Interviewer: Our starting design is a nanobody against the polymerase beta nucleotidyltransferase domain-containing protein from Phocaeicola.

Target: MFQYLKLVKSMLCLDECKAKLVSFKQCFGHEFGIKSIGIFGSVARQENREDSDLDIVVDIDNPTLSTMYTLKTVLTEMFHCEIDLVRFRSSLPPFLKQNIEKEAIYV

Starting binder: EVQLVESGGGLVQPGRSLTLSCAASGFTIRGTIMGWYRQAPGKQRELVAAIVRVNTKYADSVKGRFTISRDNAKNSIYLQMNSLRPEDTALYYCAATPFNPPGRQYWGQGTQVTVSS

This is the structural model for those sequences.
Amino acid sequence: MFQYLKLVKSMLCLDECKAKLVSFKQCFGHEFGIKSIGIFGSVARQENREDSDLDIVVDIDNPTLSTMYTLKTVLTEMFHCEIDLVRFRSSLPPFLKQNIEKEAIYV
Amino acid sequence: EVQLVESGGGLVQPGRSLTLSCAASGFTIRGTIMGWYRQAPGKQRELVAAIVRVNTKYADSVKGRFTISRDNAKNSIYLQMNSLRPEDTALYYCAATPFNPPGRQYWGQGTQVTVSS
């Protein structure tokens, strides 16, 4: 359910999203403890619409309470869109975990 | 067109300070990973500092001495270099990490910093 204000009107392109995420991981991956980071959901399936969120899955070493919030904030500024940021954990709802395993594109 | 223009380099004595500036045009630095790199003669180019939003990263050799900052209104980044040492002597480049096309970095021409007695 979206109550959102979009600042960017262009549709997300998977290749551009991958390139930005590669650059982010190279420059700041260690600072956030990122072991892996990838795109899933409609952008990964290339079924996204102009107002779609960007779904990102991440595996992080030893996150602090603020780590996920800070990461979401940075990615939101980089992509100019709503970020649905998920930390991969064994306790994720089964359907979400299955979707990530099936469709995530890691950089 | 994308341009990055560095300034502020010069010759200084050890222990002194310099501030480098990089003015960007053709894109907004907001939401872009920006950085300073340096290359001494005969050495590989190395990352000095990077910034995205409020998050910063520094090479170990400059931590505590150098500070990267950004001014979105002036579309510029800065490198405050304190307690300069002869090993900081290098050509300093401003860089924007790729935002289109994938994998491409944009670089300035560089500004020379020389630290000697």
């Amino acid at each position: 359910m979206f109550q959102y204000l979009k600042l960017v009107k262009s549709m997300l392109c998977l290749d551009e999203c991958k390139a930005k995420l590669v650059s982010f991981k190279q420059c700041f991956g260690h600072e956030f403890g990122i072991k892996s980071i990838g795109i899933f959901g409609s952008v990964a399936r290339q079924e996204n619409r102009e107002d779609s969120d960007l779904d990102i899955v991440v595996d992080i070493d030893n996150p602090t309470l603020s780590t996920m919030y800070t990461l979401k904030t940075v990615l939101t500024e980089m992509f100019h869109c709503e970020i649905d940021l998920v930390r991969f954990r064994s306790s994720l709802p089964p359907f979400l975990k299955q979707n990530i395993e099936k469709e995530a594109i890691y950089v | 067109e994308v341009q990055l223009v560095e300034s502020g380099g010069g010759l200084v004595q050890p222990g002194r300070s310099l501030t480098l500036s990089c003015a960007a045009s053709g894109f907004t630095i907001r939401g872009t990973i920006m950085g300073w790199y340096r290359q001494a003669p005969g050495k590989q180019r190395e990352l000095v500092a990077a910034i995205v939003r409020v998050n910063t990263k520094y090479a170990d050799s400059v931590k505590g001495r150098f500070t990267i900052s950004r001014d979105n209104a002036k579309n510029s980044i800065y490198l405050q270099m304190n307690s300069l040492r002869p090993e900081d002597t290098a050509l300093y480049y401003c860089a924007a990490t790729p935002f289109n096309p994938p994998g491409r970095q944009y670089w300035g021409q560089g500004t020379q910093v020389t630290v000697s007695s």

How does it sit?

Designer: It has no reliable placement on the target. All structures here are computed, and every binding effect is a prediction rather than a measurement.

Interviewer: Would you expect Val52Glu, in CDR2, to help this binder engage the target?

Designer: No, it should hinder engagement, so the parent sequence stays. Neither version settles into a clear pose, leaving no contacts to explain why.

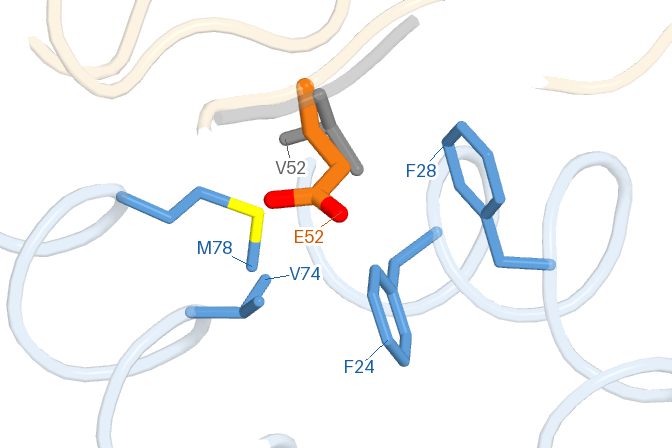
Val52Glu, with the old side chain gray, the new one orange, and target Phe24, Phe28, Val74 and Met78 blue. Dashes in these pictures mark polar contacts in a single prediction; the description keeps to bonds found in a majority of the models.

Interviewer: Arg104, in CDR3, has no assignable contacts. Would the Arg104Phe variant be a stronger or a weaker candidate for binding?

Designer: Far stronger, by prediction, and it becomes the parent sequence. The binder now has a defined pose against the target's helices, with Phe104 resting on target Cys27. An aromatic ring probably suits that nonpolar, sulfur-bearing side chain better than a charged group does.

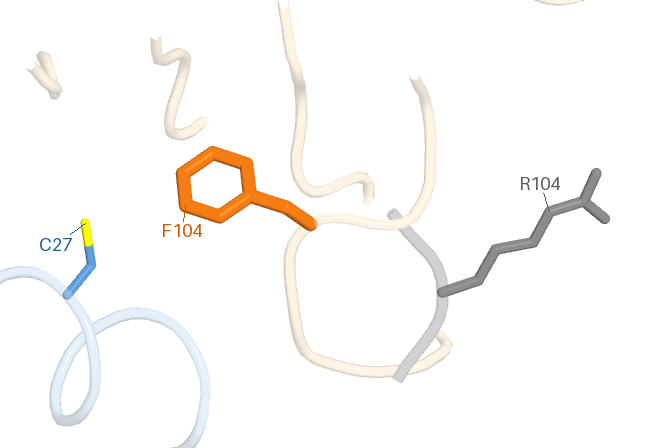
Arg104Phe beside target Cys27, with the earlier binder overlaid on the variant's pose.

Interviewer: In CDR1, Arg30 forms a salt bridge with target Glu77, and Ile33 lies against target Ser23, Phe24, Cys27 and Phe28. Is Arg30Ser with Ile33Leu an improvement or a regression?

Designer: A large predicted regression, with no dependable pose. Removing the charge pair or reshaping the hydrophobic contact could each be responsible.

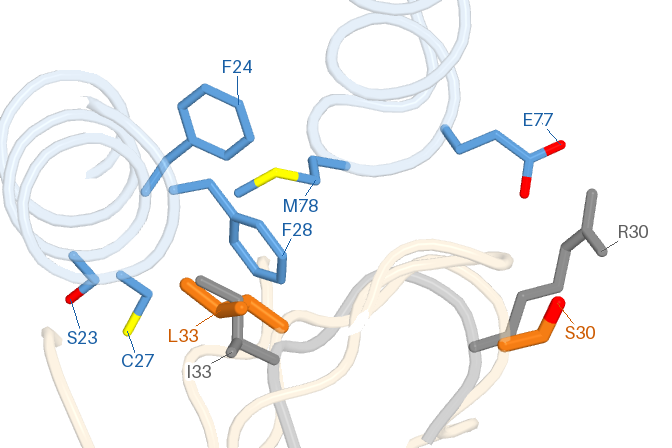
Arg30Ser and Ile33Leu with target Ser23, Phe24, Cys27, Phe28, Glu77 and Met78.

Interviewer: Pro102, in CDR3, touches target Ala19 and Val22. Would you expect Pro102Trp to help?

Designer: No, it should hinder engagement badly. The placement becomes uncertain. Proline restrains the backbone, so tryptophan may loosen the loop as well as crowd this spot.

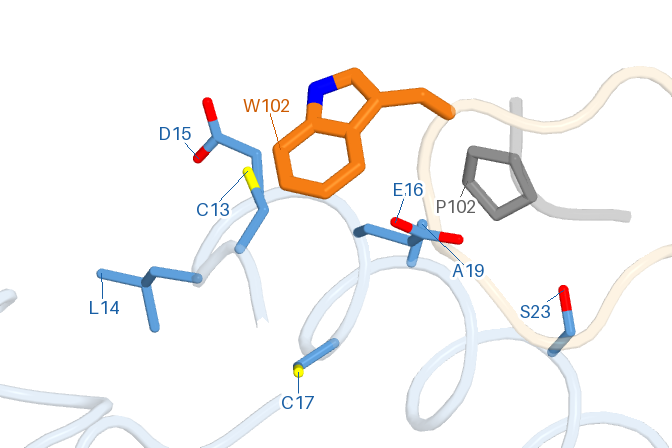
Pro102Trp overlaid on the parent's pose, near target residues including Glu16, Ala19 and Ser23.

Interviewer: Ile33Asp changes that hydrophobic CDR1 contact, and Ile51Asn changes a CDR2 residue that grazes target Phe28. Is the pair a stronger or a weaker candidate?

Designer: Much weaker in the prediction, with no settled pose. Polar groups, especially charged aspartate, are probably costly to bury beside phenylalanines, though the two effects can't be separated.

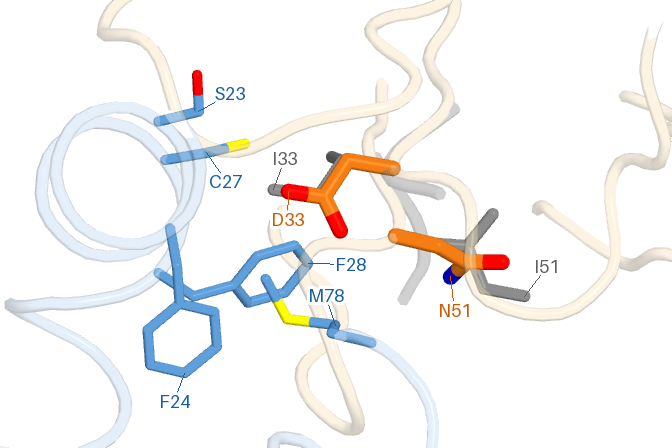
Ile33Asp and Ile51Asn overlaid on the parent's pose, near target Phe24, Cys27 and Phe28.

Interviewer: Lys57, in CDR2, lies along target Cys27, Phe28 and Glu31, hydrogen bonding to the Cys27 backbone and forming a salt bridge with Glu31. Is Lys57His with Ile33Val an improvement or a regression?

Designer: A steep predicted regression, and the pose is unresolved. Valine may underfill the site, while the shorter, mostly neutral histidine may lose the salt bridge.

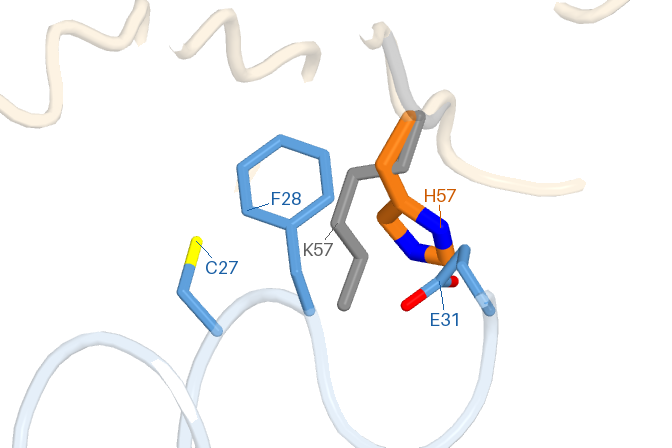
Lys57His overlaid on the parent's pose, beside target Cys27, Phe28 and Glu31.

Interviewer: Would Lys57His help if paired with Pro102Ser, at the contact with target Ala19 and Val22?

Designer: No, engagement should suffer greatly. No clear pose emerges even with Ile33 intact. Histidine is the shared suspect, but serine could also make CDR3 too flexible.

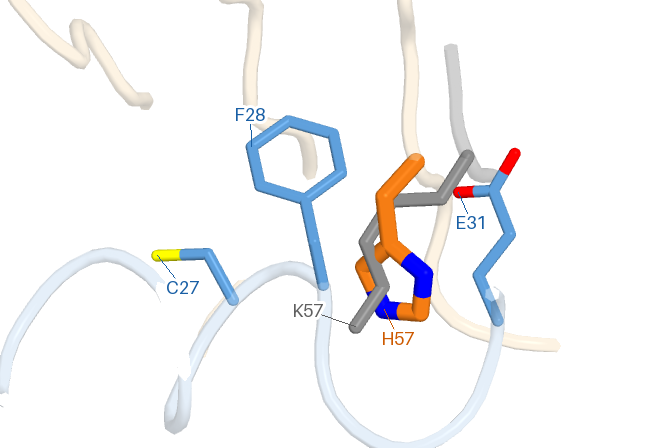
Lys57His with target Cys27, Phe28 and Glu31.

Interviewer: Thr97, in CDR3, brushes target Ser23. Would Thr97Leu, with Lys57Tyr at the salt bridge, be stronger or weaker?

Designer: Far weaker, the prediction suggests, with no trustworthy placement. Lost charge or added bulk might explain it.

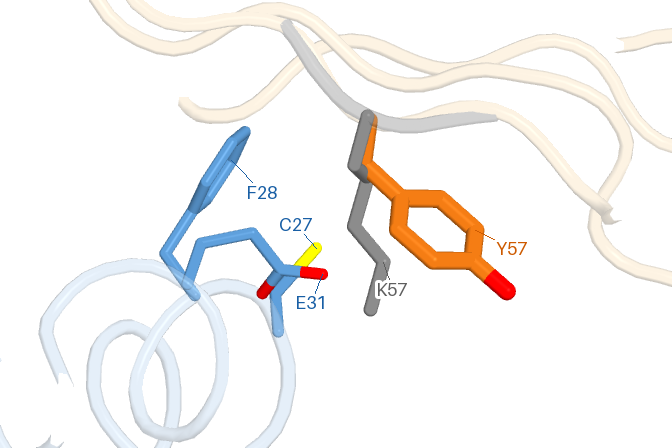
Lys57Tyr overlaid on the parent's pose, near target Cys27, Phe28 and Glu31.

Interviewer: Is Lys57Tyr alone, replacing the partner of target Glu31, an improvement or a regression?

Designer: A large predicted regression, so this replacement is enough to unsettle the pose. Like histidine, tyrosine probably cannot reproduce lysine's flexible reach and charged tip.

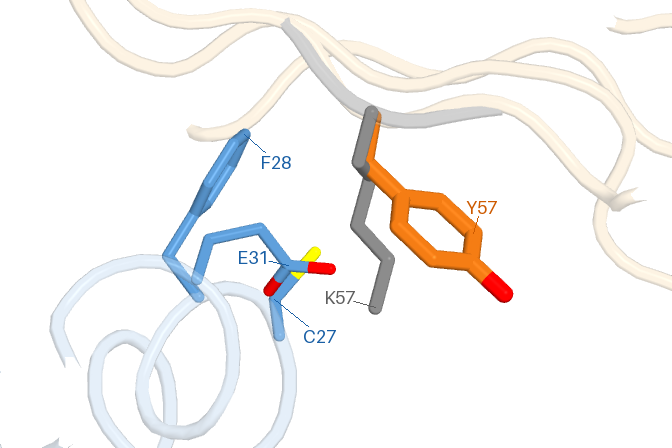
Lys57Tyr superimposed on the parent's pose, with target Cys27, Phe28 and Glu31.

Interviewer: Would Ile33Leu alone help, against the patch around target Phe24 and Cys27?

Designer: No, it should hinder engagement severely. The pose is lost although size and hydrophobicity hardly change. Isoleucine's exact shape seems to matter: leucine branches elsewhere, and the earlier valine keeps the branch but lacks a carbon.

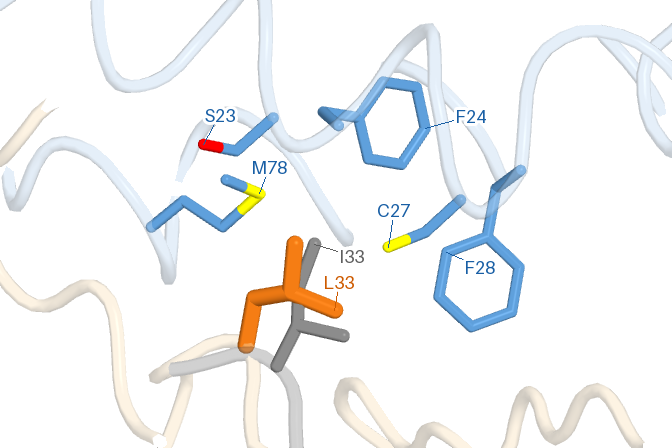
Ile33Leu with target Ser23, Phe24, Cys27, Phe28 and Met78.

Interviewer: Arg53, in CDR2, rests on target Thr73, Val74 and Glu77, while Thr97 skims target Ser23. Would Arg53Gln with Thr97Asn be stronger or weaker?

Designer: Weaker, as modelled. Gln53 keeps those contacts and hydrogen bonds to the target's Thr73 backbone, and Asn97 still skims Ser23. But the binder shifts. CDR2 gains packing on target Phe24, Phe28 and Phe32, while CDR3 loses it on target Ala19, Val22 and Lys20. That loss may outweigh the gains.

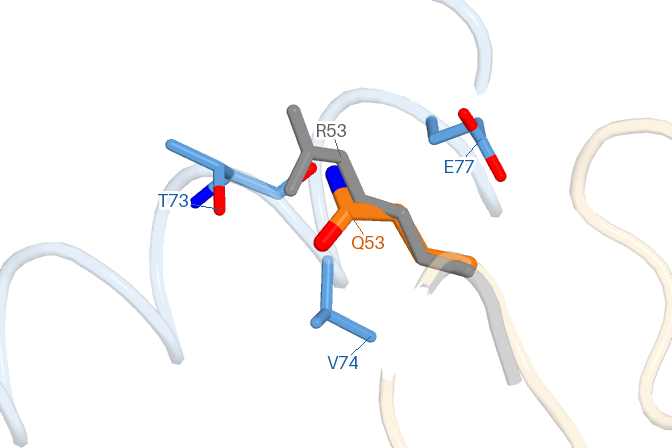
Arg53Gln with target Thr73, Val74 and Glu77.

Interviewer: Take Lys57Arg, facing target Glu31, with Pro102Trp, facing target Ala19 and Val22. An improvement or a regression?

Designer: A major predicted regression, without a defined pose. Pro102Trp does that alone, so we learn little about arginine. The parent sequence still carries only Arg104Phe.

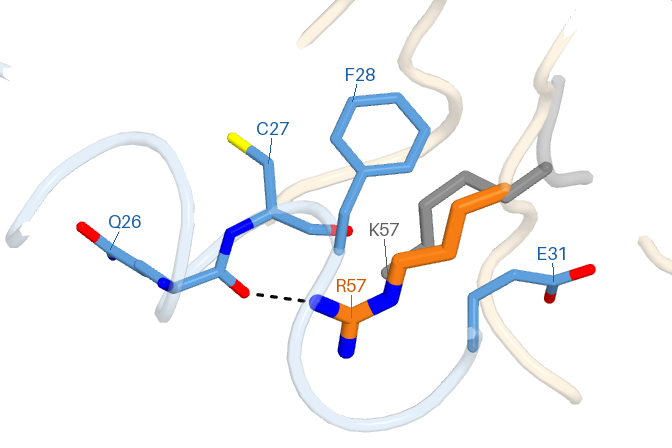
Lys57Arg with target Gln26, Cys27, Phe28 and Glu31.

Interviewer: Arg53 meets target Thr73, Val74 and Glu77, whereas neighbouring Val54 has no consistent partner. Would you expect Arg53Ser with Val54Arg to help?

Designer: Yes, it should help, and both enter the parent sequence. Ser53 touches target Val74 and hydrogen bonds to Glu77, while Arg54 makes no lasting contact. A compact hydroxyl may suit that acidic neighbour, but neither replacement can take sole credit.

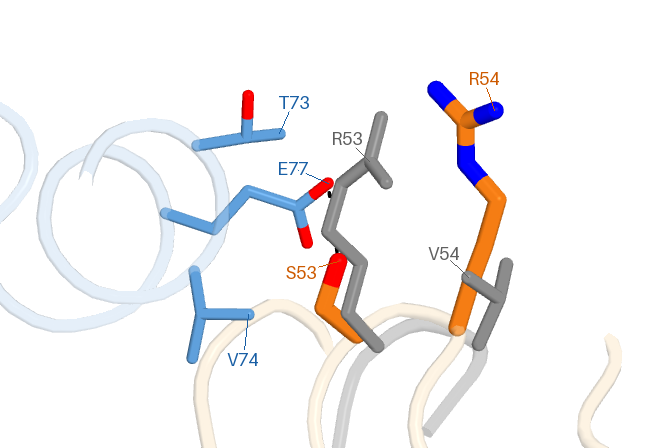
Arg53Ser and Val54Arg with target Thr73, Val74 and Glu77.

Interviewer: The binder's Thr28, in CDR1, just reaches target Met1, and Val52 now nestles among target Phe24, Phe28, Val74 and Met78. Would Thr28Leu with Val52Phe be stronger or weaker?

Designer: Much weaker by prediction, with no reliable pose. Phenylalanine plausibly overfills a pocket that valine fits, though Leu28 may contribute.

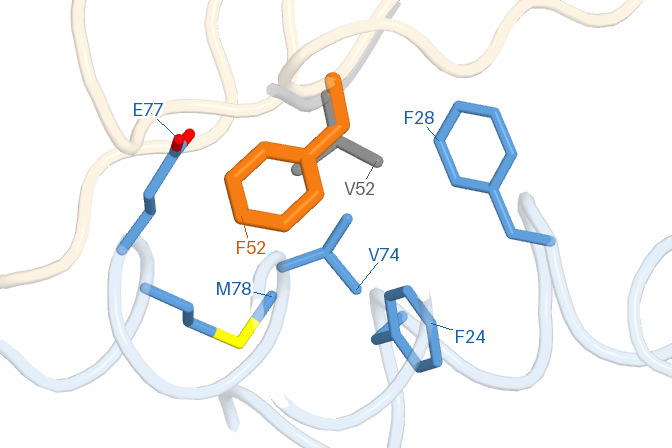
Val52Phe with target Phe24, Phe28, Val74, Glu77 and Met78.

Interviewer: Asn55, in CDR2, contacts target Phe32. Is Asn55Ala an improvement or a regression?

Designer: A predicted improvement, and it is carried forward. Ala55 meets both target Phe28 and Phe32. Ser53 also gains packing against target Glu77, and Arg54 against target Thr70 and Thr73. A methyl group probably suits the aromatic surface better than an amide, letting the loop settle closer.

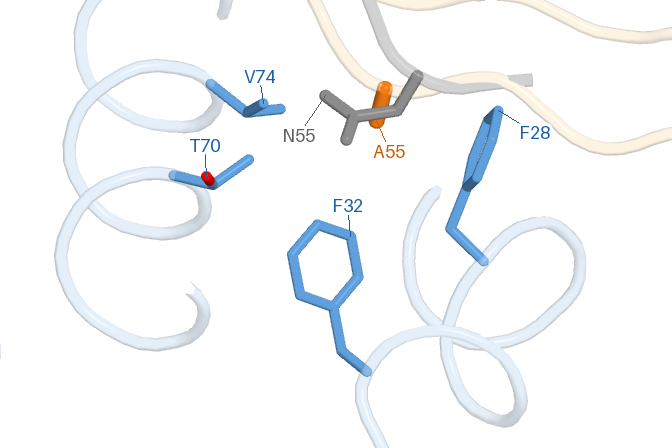
Asn55Ala with target Phe28, Phe32, Thr70 and Val74.

Interviewer: In CDR3, Phe99 leans on target Lys20, and Pro101 has no regular contact. Would Phe99Asp with Pro101Lys help?

Designer: Yes, it should, and both are kept. Asp99 stays against Lys20 and adds a salt bridge, while Lys101 lightly touches target Ala19 and Ser23. Charge pairing is a plausible reason, although the replacements aren't separated.

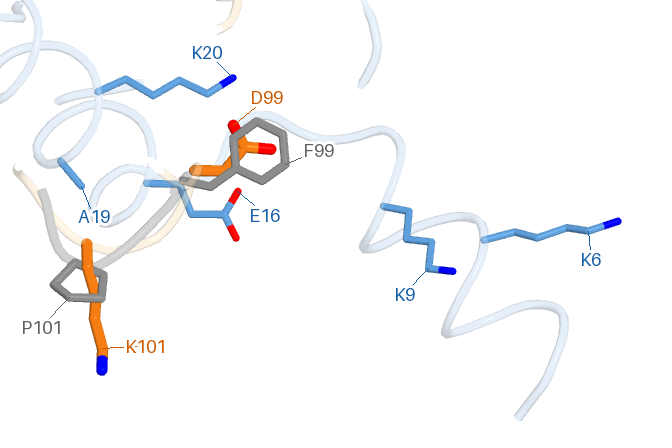
Phe99Asp and Pro101Lys with target Lys6, Lys9, Glu16, Ala19 and Lys20.

Interviewer: Which variant ranks highest overall?

Designer: That one, combining Arg53Ser, Val54Arg, Asn55Ala, Phe99Asp, Pro101Lys and Arg104Phe. It is predicted to bind far better than the start, with a confidently modelled interface.

Final binder: EVQLVESGGGLVQPGRSLTLSCAASGFTIRGTIMGWYRQAPGKQRELVAAIVSRATKYADSVKGRFTISRDNAKNSIYLQMNSLRPEDTALYYCAATPDNKPGFQYWGQGTQVTVSS

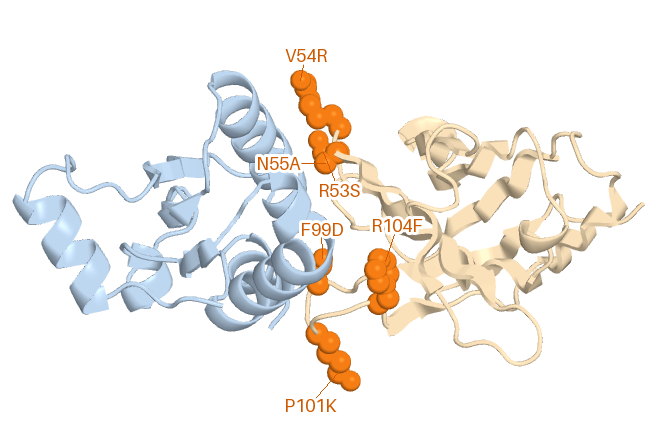
The final complex, with the target pale blue, the binder pale orange and side chains that differ from the start as orange spheres.

Interviewer: What does this target want from a binder?

Designer: The predictions favor closely fitted nonpolar side chains over target Phe24, Cys27, Phe28, Phe32, Val74 and Met78. The binder supplies Ile33, Val52, the small Ala50 and Ala55, and the aromatic Phe104.

Around that patch, they favor complementary polar groups. Binder Lys57 pairs with target Glu31, Asp99 with target Lys20, and both Ser53 and framework Arg70 with target Glu77. In CDR3, Pro102 covers target Ala19 and Val22, while Thr97 and the Gly103 backbone meet target Ser23.

They argue against leucine at binder position 33, glutamate at 52, tyrosine at 57 and tryptophan at 102. Less directly, since those replacements come with others, they also disfavor histidine at 57 and a bulky ring at 52.